Designing a minibinder against an acyl-CoA thioesterase

An exposed β-strand poses a double chemical problem. Its backbone needs hydrogen-bond partners in the right register, while its side chains mix greasy and charged groups that each suit a different neighbor. Such a strand, flanked by helices and loops, forms this site on an acyl-CoA thioesterase from Myxococcia.

The target sequence, possibly one domain of the enzyme, is: MTHVMTDKPRSTVHIRVNYADVDRMGLLHHSVYLKYMERTREEFIRRRNGAYAAMEDAGMLIVVVEANLKYKRPARFDDVLAITLELYEVGAASLRIAYEVRRVGEDDPIATATTRHALVSREGRALRLTEEIRALLARDEVVSRHGELG

The starting binder, 67 residues long, is: MTLEEIFMQFGADNISITFNDEDTLTLTYYDEELKGEVELRVRRPADGDGDDYEIVEVTFRPDRRRR

Here is the predicted structure of the unmutated complex.
């Protein structure tokens, strides 16, 4: 057994780059990367049974305060991207998430990213992470369809 | 991409430019579609022509809540 079971919580999703996702030069725009990252966060939470329900019961939203993307190589139409999300830091009222984007069949990432998040109510008021939600987000994932999206 | 192409794509009249070094610029603008501030770090590749840049890093700070 390797690194994953003893470290920070993570999930990997696979996303195929659609024709509508690329610009005229066939390259993936940063706004699309932000959408892929959002979908990956949603799947991360979904794979932790009870996490969405507990967040809903607490009236808690996890919102992006800042995103940073670093590009190494372009993604192109019809690439299948493996995006690994790692919940890097869990504070009392904030989260930091790291992402590695790899083209399937390649070992080195083509892009990396981070997001910083605040916890807020539906009205925008700052909230603190409950111990229940913290524990749910820290669990190992439950994968029912082997992590496939779309 | 040339700087002109970047300006056309991202709204030239509202871009702030910071010169980081000889080959690297930071372009800052408000993105109306994303609803937030975007900082683009762009770099002239060593093997490109004299006015070609590539985006190497993006920082985005939304002005409203996003999930």
């Amino acid at each position: 057994m390797t690194h994953v079971m003893t470290d920070k919580p993570r999930s990997t999703v696979h996303i195929r780059v659609n024709y509508a996702d690329v610009d005229r030069m066939g390259l993936l725009h940063h706004s699309v990367y932000l959408k892929y990252m959002e979908r990956t966060r949603e799947e991360f939470i979904r794979r932790r049974n009870g996490a969405y329900a507990a967040m809903e019961d607490a009236g808690m939203l996890i919102v992006v305060v800042e995103a940073n993307l670093k590009y190494k190589r372009p993604a192109r139409f019809d690439d299948v991207l493996a995006i690994t999300l790692e919940l890097y830091e869990v504070g009392a009222a904030s989260l930091r998430i790291a992402y590695e984007v790899r083209r399937v069949g390649e070992d080195d990432p083509i892009a990396t990213a981070t997001t910083r998040h605040a916890l807020v109510s539906r009205e925008g008021r700052a909230l603190r992470l409950t111990e229940e939600i913290r524990a749910l987000l820290a669990r190992d994932e439950v994968v029912s369809r082997h992590g496939e999206l779309g | 991409m040339t700087l002109e192409e970047i300006f056309m794509q991202f709204g030239a009249d509202n871009i702030s430019i910071t010169f980081n070094d000889e080959d690297t610029l930071t372009l800052t603008y408000y993105d109306e579609e994303l609803k937030g501030e975007v900082e683009l770090r762009v770099r002239r590749p060593a093997d490109g022509d004299g006015d070609d840049y590539e985006i190497v890093e993006v920082t985005f700070r939304p002005d409203r809540r996003r999930r």

Every structure and binding effect described here is predicted by computation, not measured. The binder's fourth strand pairs with the target's strand from Ala67 to Tyr71, and its tail continues past target Val64. Substitutions are always in the binder, and each variant is compared with the parent, the best design so far.

What does F10Y do in the binder's helix, where Phe10 rests against target His30? It is predicted to be harmless, with no real gain. Tyr10 keeps that contact, reaches target His29 and hydrogen-bonds to target Asp23. An exposed hydrogen bond may be worth little more than the bonds to water it replaces. The parent stays.

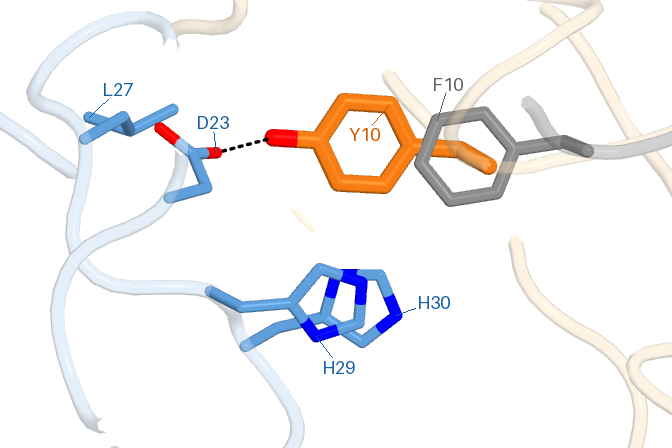
F10Y near target Asp23, Leu27, His29 and His30, with the old side chain gray, the new one orange and target residues blue. Each close-up shows one of several predicted models, with close polar atoms joined by dashes; the discussion ignores those that don't recur across predictions.

How does R61L fare on the pairing strand, where Arg61 lies against target Glu66 and forms a salt bridge with it? The variant scores far below the parent and is dropped. No reliable bound arrangement emerges, so its contacts cannot be read. Leucine has no charge to offer the glutamate, which is a likely cause.

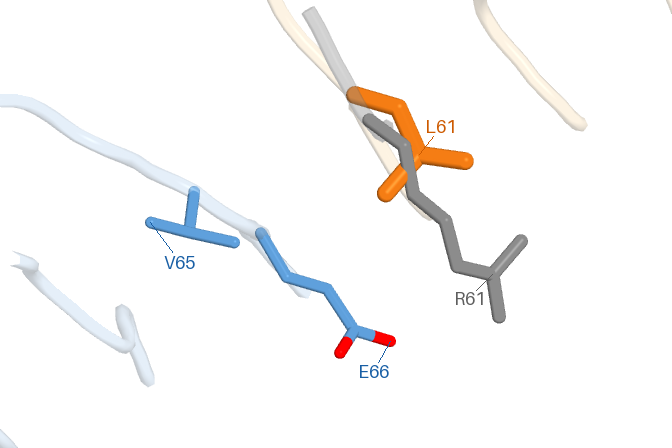
R61L beside target Val65 and Glu66.

What follows from R65F in the tail? Arg65 contacts target Val63, Val120 and Gly124 and hydrogen-bonds to the backbone of target Arg122. The substitution is predicted to stabilize the complex, and this variant becomes the parent. Phe65 keeps the nonpolar contacts but gives up the hydrogen bond, while binder Arg67 leaves target Leu61. A patch lined with valines probably suits an aromatic ring better than a charged group.

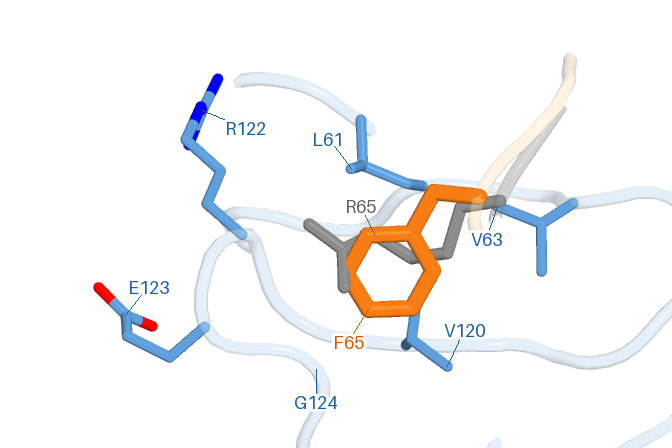
R65F among target Leu61, Val63, Val120, Arg122, Glu123 and Gly124.

Does D52E matter, in a loop where Asp52 has no steady contact with the target? The modelled interaction is about the same, and the parent is kept. Glu52 carries the same charge on a longer arm and also finds no partner.

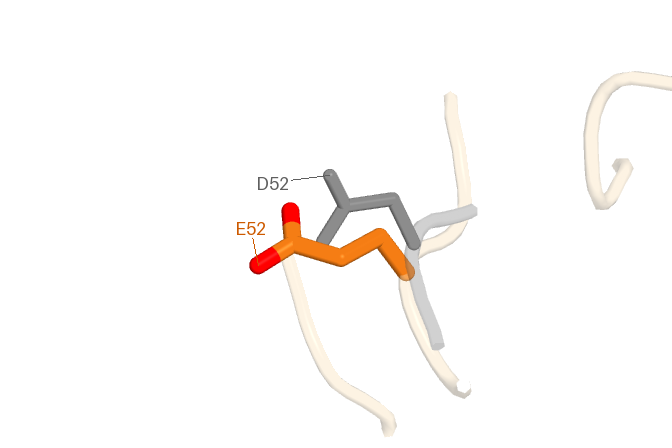
D52E, with no target residue close enough to draw.

What happens with R61A, which trims away the arginine paired with target Glu66? It is predicted to be very harmful and is discarded. Ala61 only grazes target Val65, and a new hydrogen bond from binder Gln9 to target His29 does not compensate. Since leucine also fared badly, the likely problem is the loss of arginine's charge and reach.

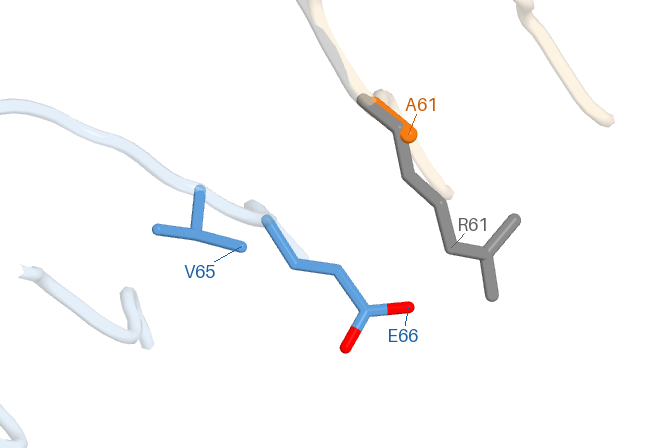
R61A beside target Val65 and Glu66.

How does F10Y+F60W+R66L compare? In this parent Phe10 has no steady target contact, Phe60 sits against target Leu34 and pairs its backbone with target Ala67, and Arg66 pairs its backbone with target Val64. The modelled interaction gets weaker, so the set is rejected.

Tyr10 hydrogen-bonds to target His30, which binder Ile55 now touches, and Trp60 adds packing on target Val64 and Ala67. However, Leu66 loses the backbone bond, binder Phe65 leaves target Val63, and binder Leu34 leaves target Ser31. A displaced tail may be responsible, but no single substitution can be blamed.

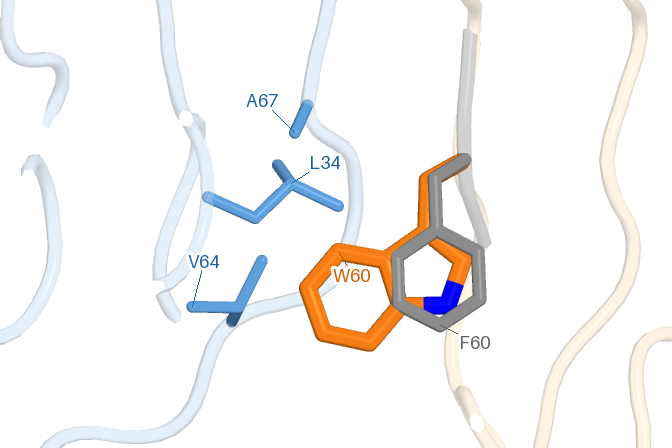
F60W with target Leu34, Val64 and Ala67.

What does R61Y do to the position where arginine forms its salt bridge with target Glu66? It is predicted to destabilize the complex and is not kept. Tyr61 still lies against Glu66 but cannot make an ion pair, and binder Ile55 replaces Val58 against target His30. The penalty is milder than with leucine or alanine, suggesting that a long side chain recovers some packing while the charge still matters.

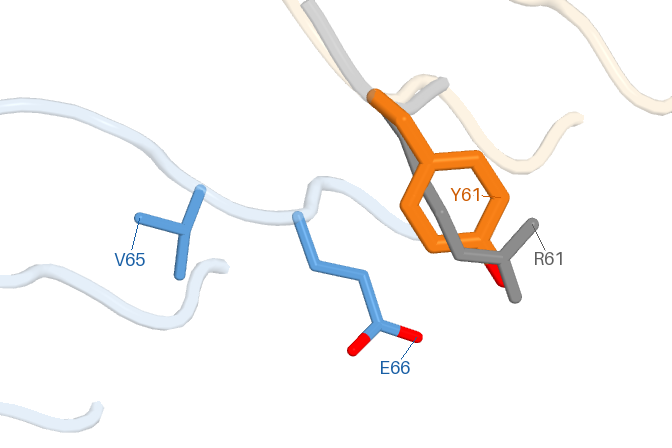
R61Y beside target Val65 and Glu66.

What about L40M on the binder's third strand, where Leu40 only brushes target His30? It is predicted to be helpful, and this variant is the new parent. Met40 settles against the histidine, and binder Ile55 takes over from Val58 there. The unbranched, flexible methionine probably reaches the ring more easily. The Ile55 shift alone is an unlikely explanation, because it also appears in variants that score below their parent.

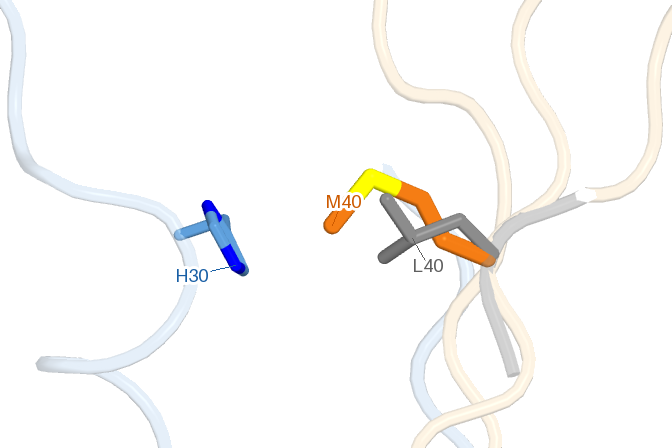
L40M next to target His30.

How does F10Y behave alongside Met40, given that Phe10 has no steady target contact here? It scores level with the parent and is left out. Tyr10 hydrogen-bonds to target His30, but once again an added polar contact brings no evident benefit.

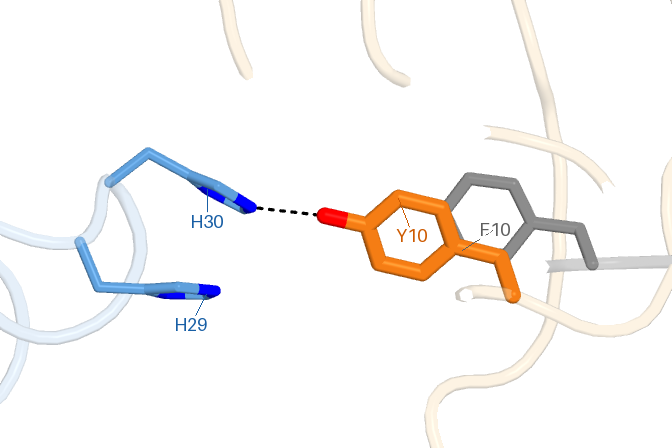
F10Y near target His29 and His30.

Does M8E have an effect in the helix, where Met8 makes no lasting target contact? It is predicted to be harmless, and the parent stands. Glu8 does not engage the target either, so its charge presumably faces water.

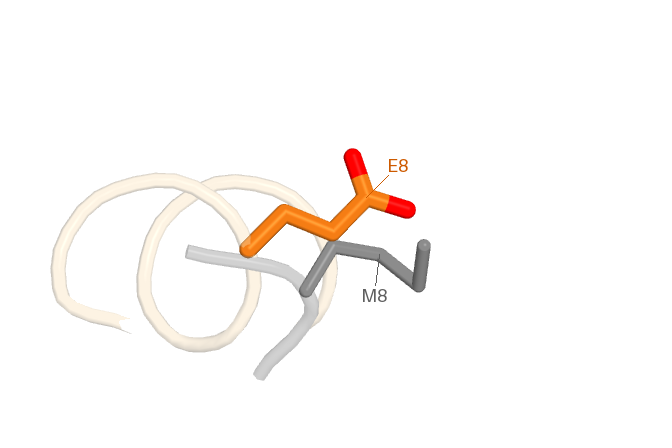
M8E, with no target residue within drawing range.

And S16R, on the first strand, where Ser16 lies outside the interface? Predicted binding is essentially unchanged, and the substitution is not adopted. Despite its length, Arg16 finds no steady partner on the target.

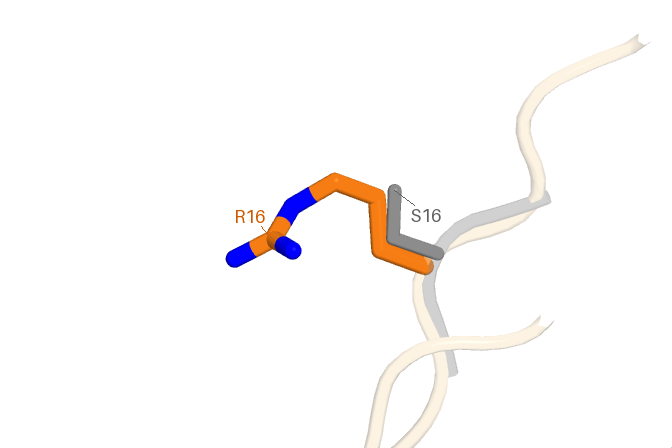
S16R, with no target residue near enough to show.

What comes of E57K+F65G+R67F? Glu57 hydrogen-bonds to target Asn68 and forms a salt bridge with target Lys70, Phe65 covers the valine patch, and Arg67 makes a backbone hydrogen bond to target Arg41. The set is predicted to destabilize the complex severely and is dropped. The model gives no dependable placement for the binder. Lys57 would face a like charge and Gly65 would leave the patch bare, but the three effects cannot be separated.

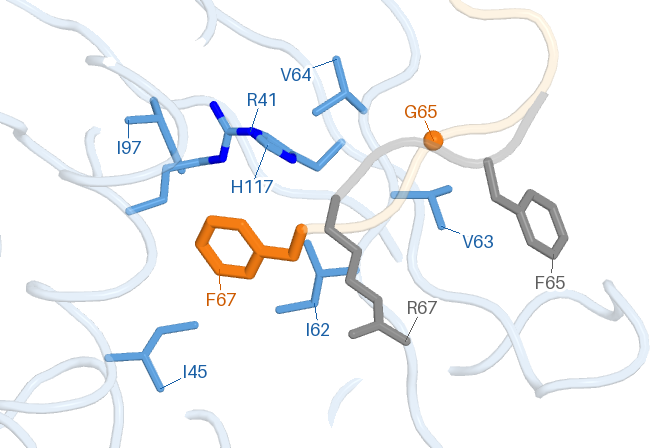
R67F and F65G with target Arg41, Ile45, Ile62, Val63, Val64, Ile97 and His117.

What does R66K change, where Arg66 pairs its backbone with target Val64? The predicted effect is neutral, and the parent remains. Lys66 keeps both the backbone bond and the positive charge, so the guanidinium group seems dispensable.

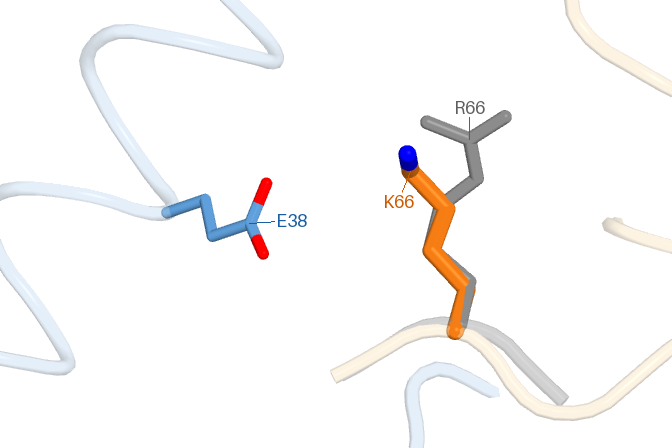
R66K near target Glu38.

How does T59N+F60Y+F65T perform? Thr59 touches target Glu66 and hydrogen-bonds to target Asn68, Phe60 meets target Leu34 and Ala67, and Phe65 spans target Val63, Val120 and Gly124. The variant scores below the parent and is set aside.

Asn59 keeps the bond to Asn68 but leaves Glu66. Tyr60 keeps its predecessor's contacts and adds packing on Ala67, and binder Pro62 gains target Val65. Thr65 reaches only Val63. Reduced coverage of the patch is a plausible cause, though it is not tested alone.

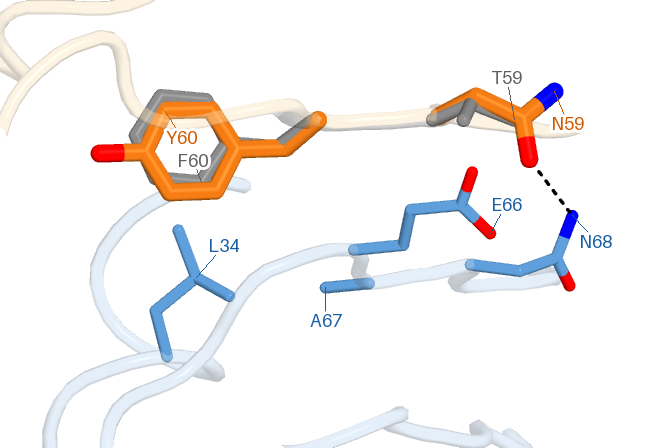
F60Y and T59N with target Leu34, Glu66, Ala67 and Asn68.

What is the result of the all-nonpolar set L34A+F60M+F65L? Binder Leu34 touches target Ser31 and Leu34, Phe60 shares that target leucine, and Phe65 occupies the valine patch. The modelled interaction gets weaker, and the parent is retained. Ala34 loses contact, Met60 preserves the phenylalanine's contacts, and Leu65 reaches only target Val63, although binder Pro62 again gains target Val65. Smaller side chains probably bury less surface at positions 34 and 65, and either could account for the decline.

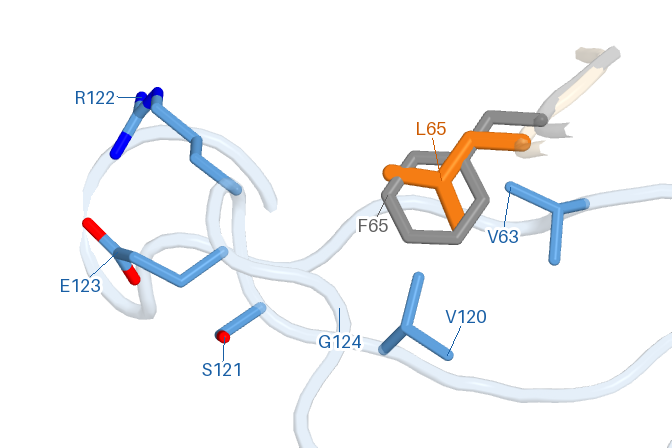
F65L with target Val63, Val120, Ser121, Arg122, Glu123 and Gly124.

How does E57V fare, putting a strand-favoring residue in place of the glutamate that engages target Asn68 and Lys70? It is predicted to be strongly harmful and is rejected. Val57 merely skims the target from Asn68 to Tyr71, with neither the hydrogen bond nor the salt bridge. Polar complementarity appears to outweigh strand preference here, which also fits the result for the set containing E57K.

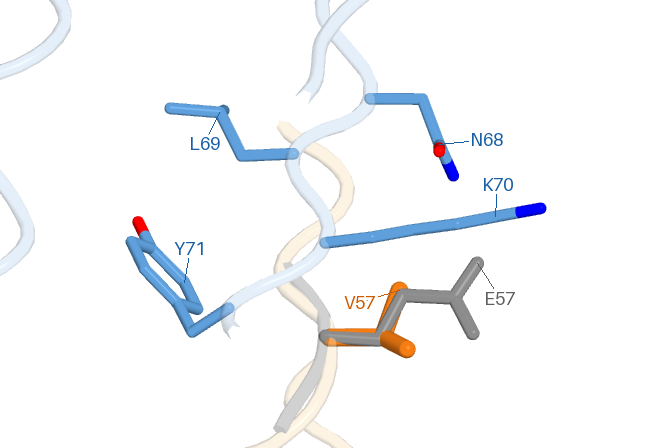
E57V opposite target Asn68, Leu69, Lys70 and Tyr71.

What does Q9E+F10Y+F19R do, when none of the three original residues holds a steady target contact? It is predicted to stabilize the complex, and all three substitutions pass into the new parent. Glu9 lightly touches target His29, Tyr10 rests on target His30, and Arg19 stays out of the interface. These modest contacts do not clearly explain the gain. F10Y alone was neutral, so the benefit may lie in the other two substitutions or in the combination.

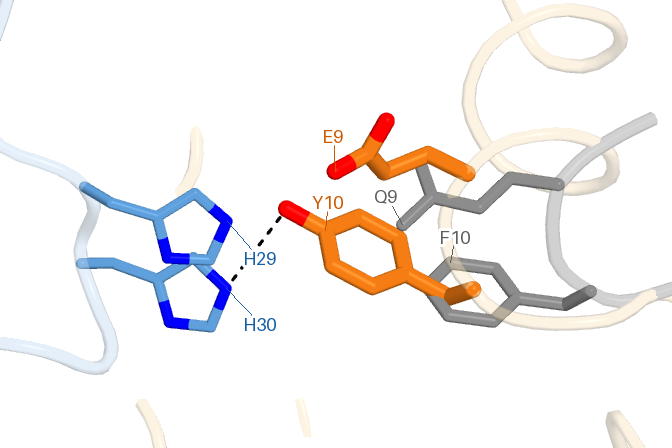
F10Y and Q9E near target His29 and His30.

Does N20D+K35D+D63A matter, with Asn20, Lys35 and Asp63 all lacking steady target contacts? The variant scores about the same as the parent, which stays. None of the new residues engages the target, and binder Arg67 loses a contact with target Leu61. Charge at these positions seems to count for little, at least in this combination.

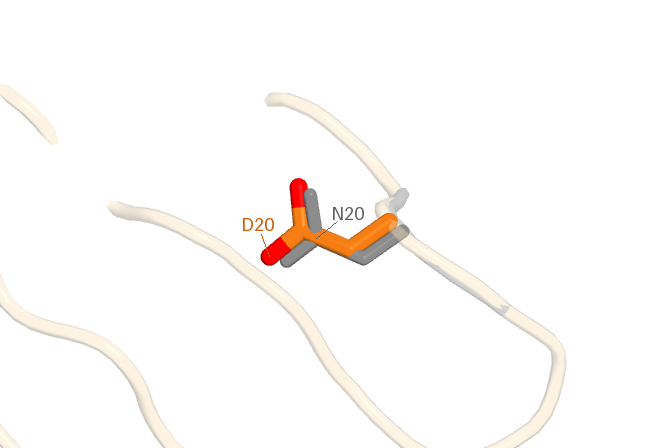
N20D, with no target residue close enough to draw.

What about D47G, in a loop where Asp47 makes no steady contact with the target? It is predicted to be harmless but is not carried forward. Gly47 makes no contact either, and the loop appears to tolerate the extra flexibility.

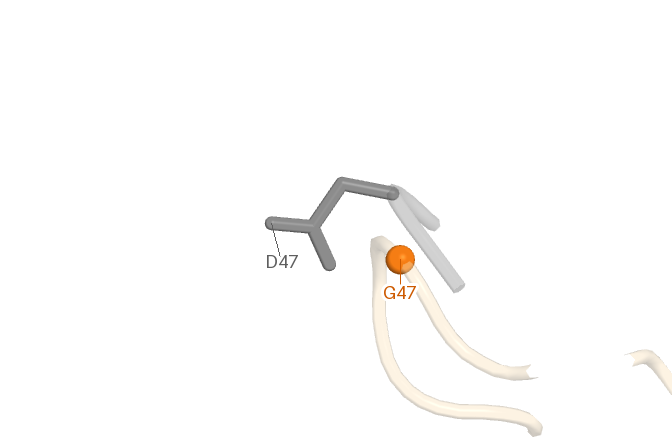
D47G, with the old binder laid onto the new pose and no target residue close enough to draw.

The best design carries Q9E+F10Y+F19R+L40M+R65F. It scores far above the starting binder, and its interface is predicted with confidence.

Its sequence is: MTLEEIFMEYGADNISITRNDEDTLTLTYYDEELKGEVEMRVRRPADGDGDDYEIVEVTFRPDRFRR

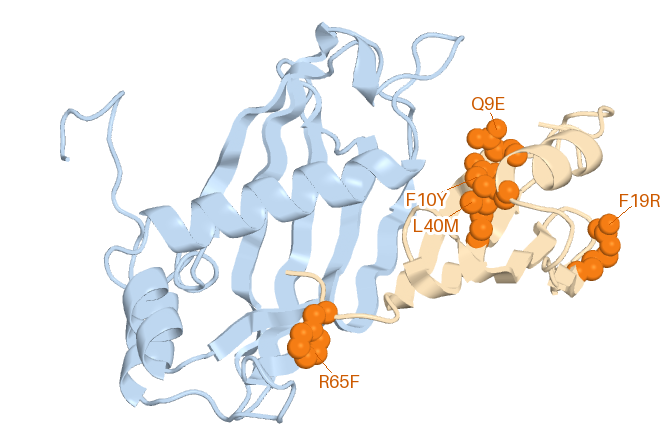
The whole final complex, with the target pale blue, the binder pale orange and the side chains that differ from the start as orange spheres.

The predictions favor a binder that pairs along the target's strand, with backbone hydrogen bonds from binder Val56, Val58, Phe60 and Arg66 to target Tyr71, Leu69, Ala67 and Val64, respectively. Across that pairing they favor matched polar side chains: arginine at binder position 61 opposite target Glu66, and glutamate at 57 opposite target Asn68 and Lys70. In the best design Glu57 keeps its hydrogen bond to Asn68 and lies against Lys70, though without a steady salt bridge.

Around the strand, the predictions favor nonpolar coverage: phenylalanine at binder position 65 over target Val63, Val120 and Gly124, and methionine at 40 against target His30. Binder Leu34 and Phe60 are best kept against target Leu34, although neither is tested alone. The changes to avoid are uncharged replacements for Arg61, valine at 57 and, less certainly, lysine at 57 or smaller side chains at 65. Extra hydrogen bonds from position 10 bring no predicted gain on their own, and the positions tried outside the interface mostly tolerate change.